Designing a minibinder against YciE

The target is the bacterial ferritin-like metal-binding protein YciE: MKLNNLNDLFVHELKDIYNAEKQITKALPKMMKEASSSQLKKAFEMHLSETEKQIERLEQVFDILGMKASGEKCKAMEGIIKEAQDMMSENADSDVMDAALIASAQRVEHYEIAGYGTLCTYAKQLGHKEILNLLHTTLEEEKATDLKLTDLAESKINVKAEHKGAK

The starting minibinder is: GDDDDDDDDDDDEELEKKIMSYWKVDRAIADIFSNLELNEEGLDKAEKELEELLKKVEDESLKAEIKIFKKELKLAKKAFKKSQ

Predicted structure:
């Protein structure tokens, strides 16, 4: 694909994030199974449900553009998920593993915040008001999920993991 | 016997350090892009911030991630100039 203008770049990034969302739906069940904390398992369950709705929202964006919804392999998300899978294969204390899973999930959220932020900026410049509203809704959802994961990490899970090695 | 506890604690500390370095970099990238302004000054600022991150990291996976975002900004900058 040649990227000749802002619209081409917008479509390119849209296909990237669409594929990323699909990868996330496959990764979250494994992370949920590996999590020890019931609070973390519930957070991953909610995250999966939200991601499925965000995929549907992206499909609405493609419909508005008159395009068939399709993705292009997101190598960045593939790498993030690969690192999370490698961490899940480590022999670690359950509290340390929960901290690792939270951080891995936040890496996913941070990539999505960057991606949806970029898409919102492009949509605004291109004058796509309805599309901008859809994408901005997802951007705010990702920011909210990141904050919930930060709160969970700071409350108990990461504090326990940090103190184990010191004692 | 059972004497694996202390050795496992050292491995746990290295895992925690790796995780926190990833978290910090990804958080910084998210901050850069969530409020990106599509103008020359905004794009130049984002490029500089990503370059400073790249200089600070030693992990090859993090370097690769930062370079992906740097490439995306280069494309955005070219597309912005063409739209002017």
């Amino acid at each position: 694909m040649k990227l000749n203008n802002l619209n081409d770049l917008f479509v390119h990034e849209l296909k990237d994030i669409y594929n990323a969302e699909k990868q996330i739906t496959k990764a979250l069940p494994k992370m949920m199974k590996e999590a020890s904390s019931s609070q973390l398992k519930k957070a991953f369950e909610m995250h999966l449900s939200e991601t499925e709705k965000q995929i549907e929202r992206l499909e609405q964006v493609f419909d508005i553009l008159g395009m068939k919804a399709s993705g292009e392999k997101c190598k960045a998300m593939e790498g993030i998920i690969k690192e999370a899978q490698d961490m899940m294969s480590e022999n670690a204390d359950s509290d340390v593993m929960d901290a690792a899973l939270i951080a891995s999930a936040q890496r996913v959220e941070h990539y999505e915040i960057a991606g949806y932020g970029t898409l919102c900026t492009y949509a605004k410049q291109l004058g796509h008001k309805e599309i901008l509203n859809l994408l901005h809704t997802t951007l705010e959802e990702e920011k909210a999920t990141d904050l919930k994961l930060t709160d969970l990490a700071e409350s108990k899970i990461n504090v326990k993991a940090e103190h184990k090695g010191a004692k | 016997g059972d004497d694996d506890d202390d050795d496992d604690d050292d491995d746990d500390e290295e895992l925690e350090k790796k995780i926190m370095s990833y978290w910090k970099v990804d958080r910084a990238i998210a901050d850069i892009f969530s409020n990106l302004e599509l103008n020359e000054e905004g794009l130049d600022k984002a490029e500089k911030e990503l370059e400073e991150l790249l200089k600070k990291v030693e992990d090859e996976s993090l370097k690769a991630e930062i370079k992906i975002f740097k490439k995306e900004l280069k494309l955005a900058k070219k597309a912005f100039k063409k739209s002017q």

All structures and effects described here come from computer modelling and, though plausible, have not been checked by experiment.

Design 1. The binder receives three edits: leucine 15 to histidine, glutamate 16 to serine and leucine 36 to tyrosine. The original residues meet the target's Met87, Val96 and Thr121, respectively. Predicted binding is essentially unchanged, so the starting binder remains the parent sequence. His15 adds target Glu90, Ser16 loses its contact, and Tyr36 trades a backbone hydrogen bond for packing. Gains and losses may cancel.

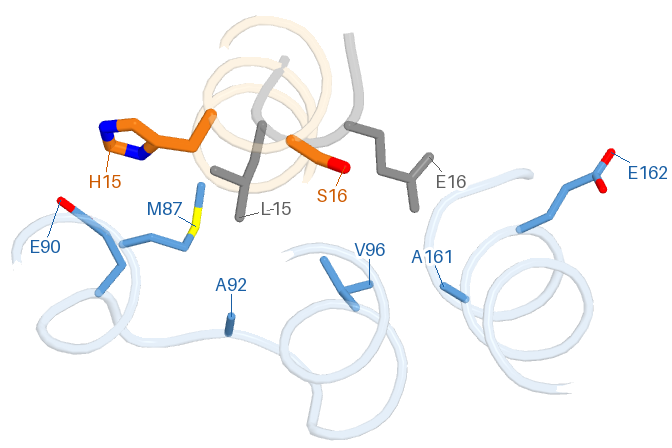
Leucine 15 to histidine and glutamate 16 to serine near target Met87, Glu90 and Val96, with old side chains gray, new ones orange and target residues blue. These views use one predicted model apiece and draw its polar contacts as dashes; the description keeps to bonds found in a majority of the models.

Design 2. The edits are aspartate 9 to asparagine, glutamate 16 to aspartate and tryptophan 23 to glutamate. On the target, Asp9 pairs with Lys164, Glu16 touches Val96, and Trp23 lies against Ala103, Gln106 and His110. This combination is predicted to impair binding, and the model cannot place the binder reliably. Losing the broad tryptophan ring is a plausible cause, though it is not tested alone.

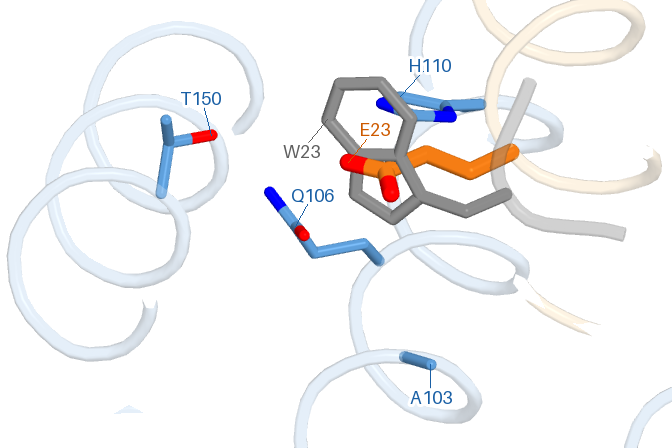
Tryptophan 23 to glutamate, with target Ala103, Gln106 and His110.

Design 3. Isoleucine 19 goes to phenylalanine, alanine 30 to asparagine and serine 34 to methionine. Ile19 nestles against target Met87, Ala100 and Ala103, Ala30 against His110 and Ile113, while Ser34 only grazes the target. The model predicts impaired binding, with no dependable arrangement of the complex. Each replacement is larger, so crowding may be responsible.

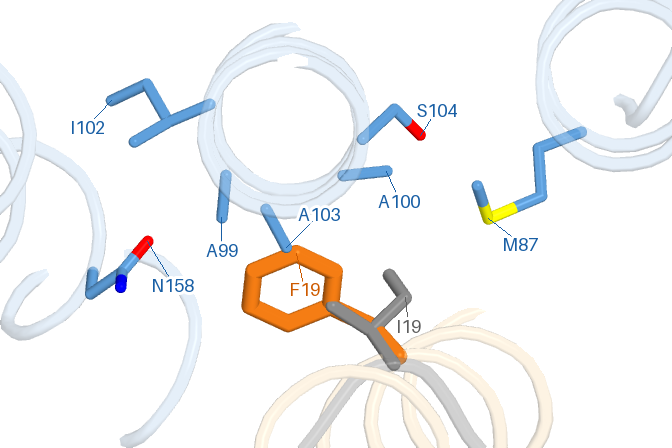
Isoleucine 19 to phenylalanine, overlaid on the parent's pose near target Met87, Ala100 and Ala103.

Design 4. This design changes aspartate 26 to threonine and alanine 79 to leucine. Asp26 rests on target Arg107 and His110, forming a salt bridge with the arginine, and Ala79 touches target Leu6. The pair is predicted to improve binding greatly and enters the parent sequence. Thr26 gives up the salt bridge but hydrogen-bonds to His110, while Leu79 reaches target Leu3, Asn4, Asn5 and Leu9. Either the new bond or the wider packing could account for the gain.

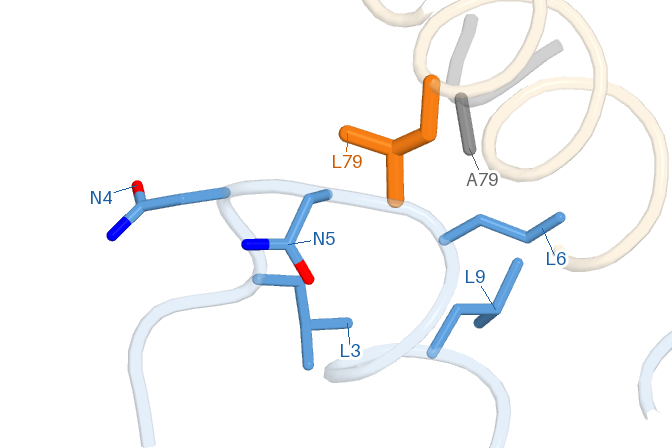
Alanine 79 to leucine, among target Leu3, Asn4, Asn5, Leu6 and Leu9.

Design 5. The single edit is leucine 79 to lysine, at the patch formed by target Leu3, Asn4, Asn5 and Leu9. It is predicted to impair binding severely. Lys79 keeps those neighbors and even hydrogen-bonds to the Leu3 backbone. That bond probably cannot repay the cost of drawing a charge out of water and placing it beside leucines.

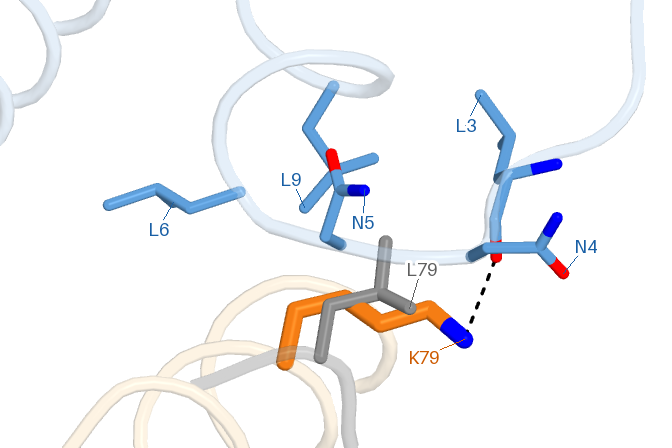
Leucine 79 to lysine, with target Leu3, Asn4, Asn5 and Leu9.

Design 6. Next comes arginine 27 to glutamate. In the parent sequence, Arg27 contacts target His110 and forms a salt bridge with target Asp146. Binding is predicted to be impaired. Glu27 keeps the packing and backbone hydrogen bond to His110, but attraction to Asp146 likely turns into repulsion.

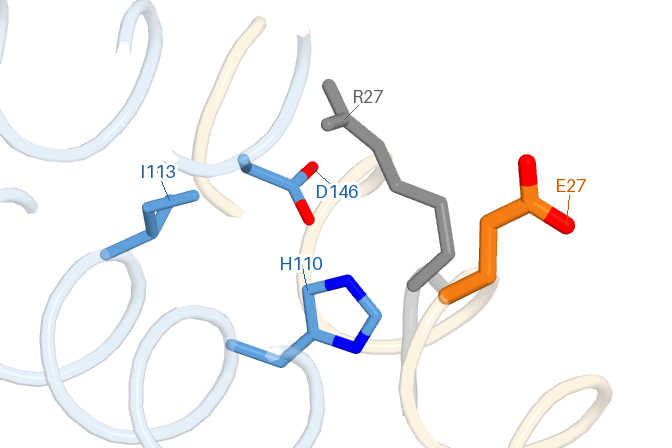
Arginine 27 to glutamate, near target His110 and Asp146.

Design 7. Here the edits are tyrosine 22 to aspartate, phenylalanine 33 to proline and glutamate 72 to methionine. Tyr22 engages target Glu83 and Arg107, Phe33 covers Ala114, and Glu72 sits near the like-charged Glu13. Together they are predicted to impair binding sharply, leaving the binder's placement uncertain. Two aromatic rings are gone and proline may distort the first helix, but the effects cannot be separated.

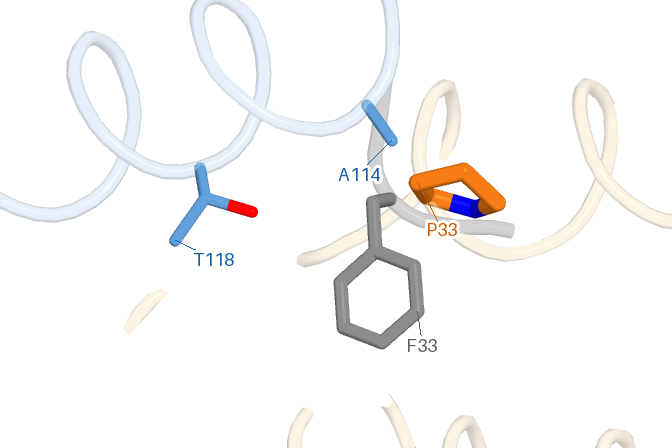
Phenylalanine 33 to proline, overlaid on the parent's pose beside target Ala114 and Thr118.

Design 8. One edit, glutamate 72 to lysine, alters the residue facing target Glu13. This is predicted to improve binding, and Lys72 joins the parent sequence. It forms salt bridges with both Glu13 and Asp16 of the target, apparently converting an electrostatic penalty into an attraction.

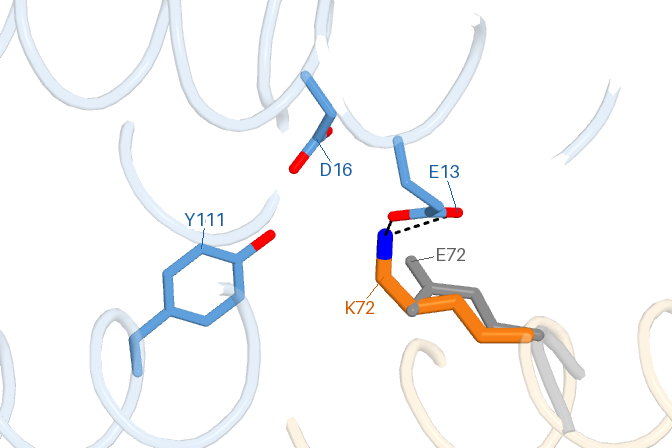
Glutamate 72 to lysine, with target Glu13, Asp16 and Tyr111.

Design 9. Glutamate 16 goes to leucine, arginine 27 to serine and glutamate 65 to tyrosine. Glu16 now has no lasting partner, Arg27 meets target His110 and Asp146, and Glu65 touches target Ile80 and pairs with Arg107. The set is predicted to improve binding, and all three edits are carried forward. Leu16 settles on target Val96 and Ala99, Ser27 retains His110, and Tyr65 spreads over Ala76, Ile80 and Tyr111. Added nonpolar packing seems to outweigh the lost salt bridges.

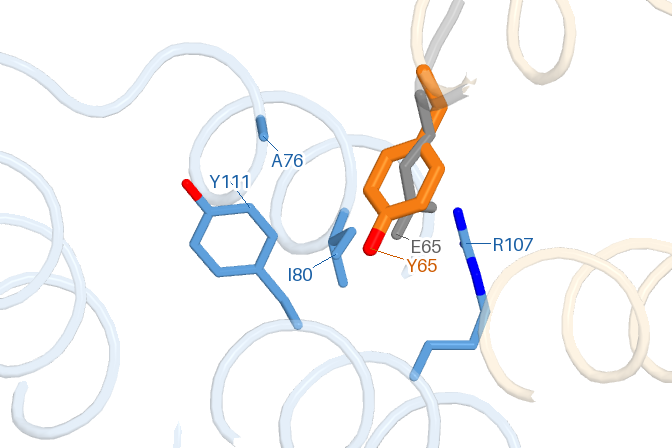
Glutamate 65 to tyrosine, among target Ala76, Ile80, Arg107 and Tyr111.

Design 10. The edit phenylalanine 80 to tyrosine adds a hydroxyl to a ring that just brushes target Gln125. Predicted binding hardly moves, and the parent sequence stays. Tyr80 finds no consistent partner, which suggests a peripheral position.

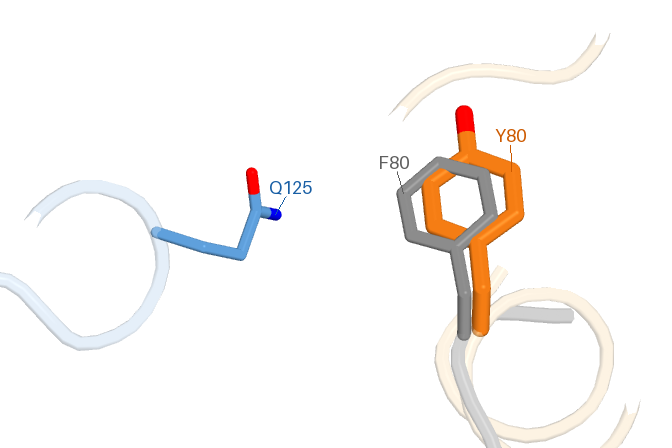
Phenylalanine 80 to tyrosine, beside target Gln125.

Design 11. This design combines alanine 30 to arginine, leucine 38 to alanine and leucine 75 to phenylalanine. Ala30 faces target His110 and Ile113, Leu38 sits among Leu6, Tyr122 and Gln125, and Leu75 touches Leu9. The result is predicted to impair binding greatly. Arg30 gains a salt bridge with target Asp146, but Ala38 all but loses contact and Phe75 shifts to Leu3. The space left by Leu38 is one possible cause, and bulk at 30 or 75 is another.

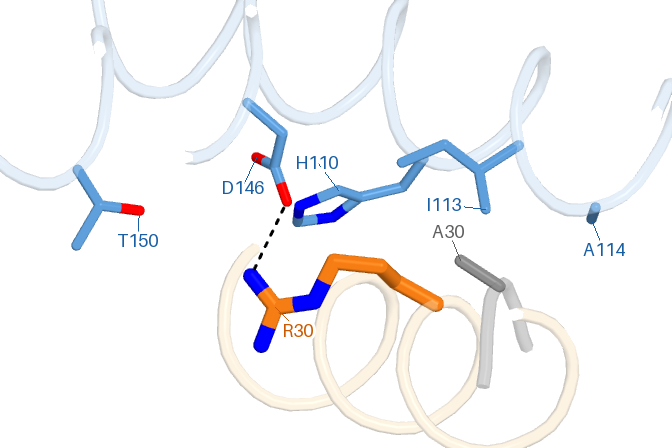
Alanine 30 to arginine, near target His110, Ile113 and Asp146.

Design 12. With tyrosine 65 to arginine, the edited residue is the one covering target Ala76, Ile80 and Tyr111. The prediction is that binding is impaired. Arg65 pairs with target Glu83 but keeps only Ile80 of the former neighbors, and the binder's Leu15 and Leu16 also lose packing. An aromatic ring appears to suit this largely nonpolar surface better than a charge.

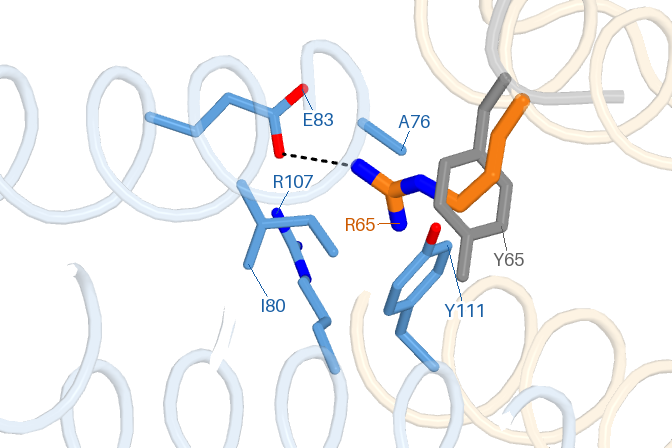
Tyrosine 65 to arginine, with target Ala76, Ile80, Glu83 and Tyr111.

Design 13. The edit is phenylalanine 69 to histidine, where the original ring leans on target Tyr111 and Ala114. Little change in binding is predicted, and Phe69 is retained. His69 holds Tyr111 but loses Ala114, a loss perhaps offset by a new hydrogen bond from the binder's Lys72 to Tyr111.

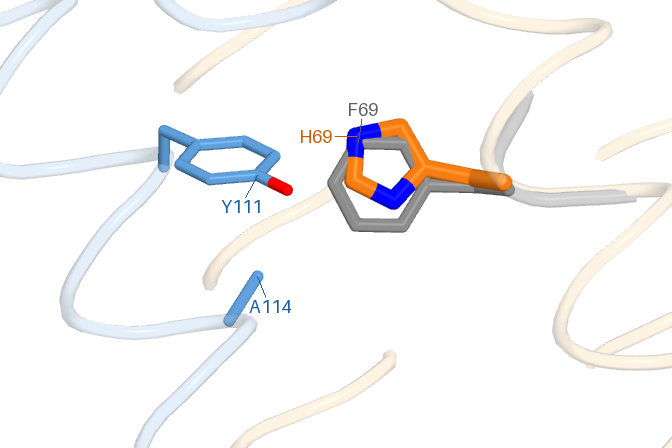
Phenylalanine 69 to histidine, beside target Tyr111 and Ala114.

Design 14. Serine 34 to aspartate changes a residue that skims target Ile113, Gly117 and Lys143. Binding is predicted to stay about level, so the edit is dropped. Asp34 rests against Ile113 and forms a salt bridge with Lys143. At the rim of the interface, water may compete too well for such a pair to add much.

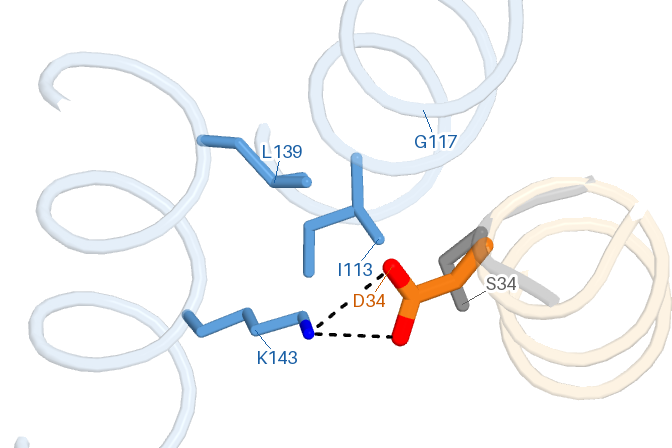
Serine 34 to aspartate, near target Ile113, Gly117 and Lys143.

Design 15. The edits are glutamate 14 to arginine, leucine 15 to isoleucine and leucine 79 to alanine. Glu14 has no regular partner, Leu15 touches target Met87, and Leu79 covers the patch around target Leu3 and Leu9. The model predicts no clear difference in binding, and the parent sequence stands. Arg14 forms a salt bridge with target Glu90, Ile15 moves onto Glu90 too, and Ala79 reaches only Leu6. Either the new contacts compensate, or Leu79 contributes less than its reach suggests.

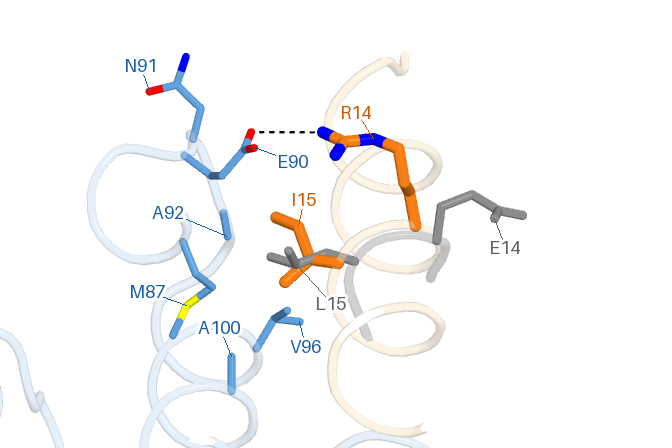
Leucine 15 to isoleucine and glutamate 14 to arginine, near target Met87 and Glu90.

Design 16. Leucine 38 to tyrosine enlarges the loop residue lying among target Leu6, Tyr122 and Gln125. The effect on binding is predicted to be negligible, and Leu38 stays. Tyr38 meets the same neighbors, so either large side chain seems able to fill the site.

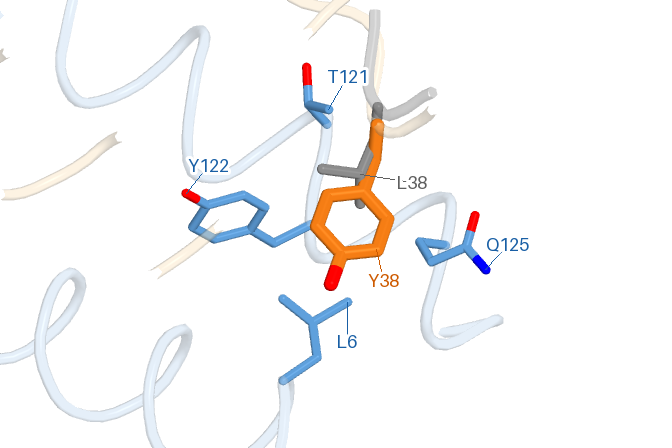
Leucine 38 to tyrosine, among target Leu6, Tyr122 and Gln125.

Design 17. This design pairs serine 27 to valine with lysine 72 to isoleucine. Ser27 contacts target His110, and Lys72 bridges target Glu13 and Asp16. The edits are predicted to impair binding markedly, and no trustworthy complex emerges. Isoleucine cannot pair with the acidic residues, a likely cause, although Val27 may contribute.

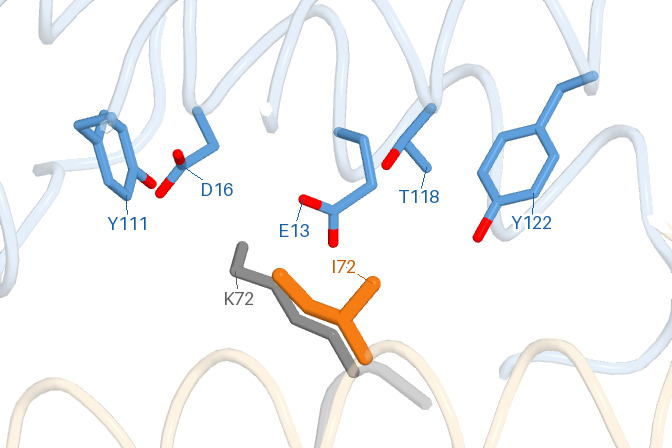
Lysine 72 to isoleucine, near target Glu13, Asp16 and Tyr111.

The best binder is design 9, which carries Leu16, Thr26, Ser27, Tyr65, Lys72 and Leu79. Its interface is modelled with confidence, and it is predicted to bind far better than the starting design.

Its sequence is: GDDDDDDDDDDDEELLKKIMSYWKVTSAIADIFSNLELNEEGLDKAEKELEELLKKVEDESLKAYIKIFKKKLKLAKKLFKKSQ

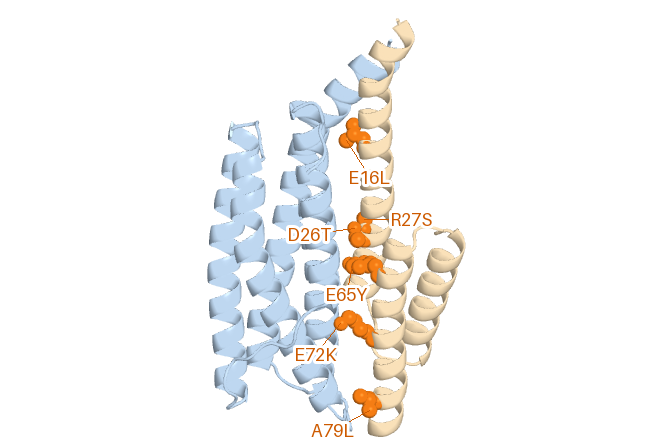
The final complex, with the target pale blue, the binder pale orange and side chains that differ from the start as orange spheres.

Against YciE, the predictions favor broad nonpolar packing with a well-placed positive charge. On the binder's first helix, Leu16, Ile19, Tyr22, Trp23, Thr26, Ser27, Ala30 and Phe33 follow the target from Val96 to Ala114, with several gathered around His110. The loop favors a large side chain at 38. On the third helix, single edits support tyrosine at 65 over target Ile80 and Tyr111, lysine at 72 beside target Glu13 and Asp16, and leucine rather than lysine at 79. Binder positions 34, 69 and 80 tolerate the substitutions tried.

The predictions argue against acidic residues at binder positions 27 and 72, and against positive charges at 65 and 79. With less certainty, because these edits came in groups, they also discourage enlarging Ala30, shrinking Leu38 or stripping aromatic rings from the first helix. An extra salt bridge or hydrogen bond does not by itself promise better predicted binding, especially when it costs nonpolar contact.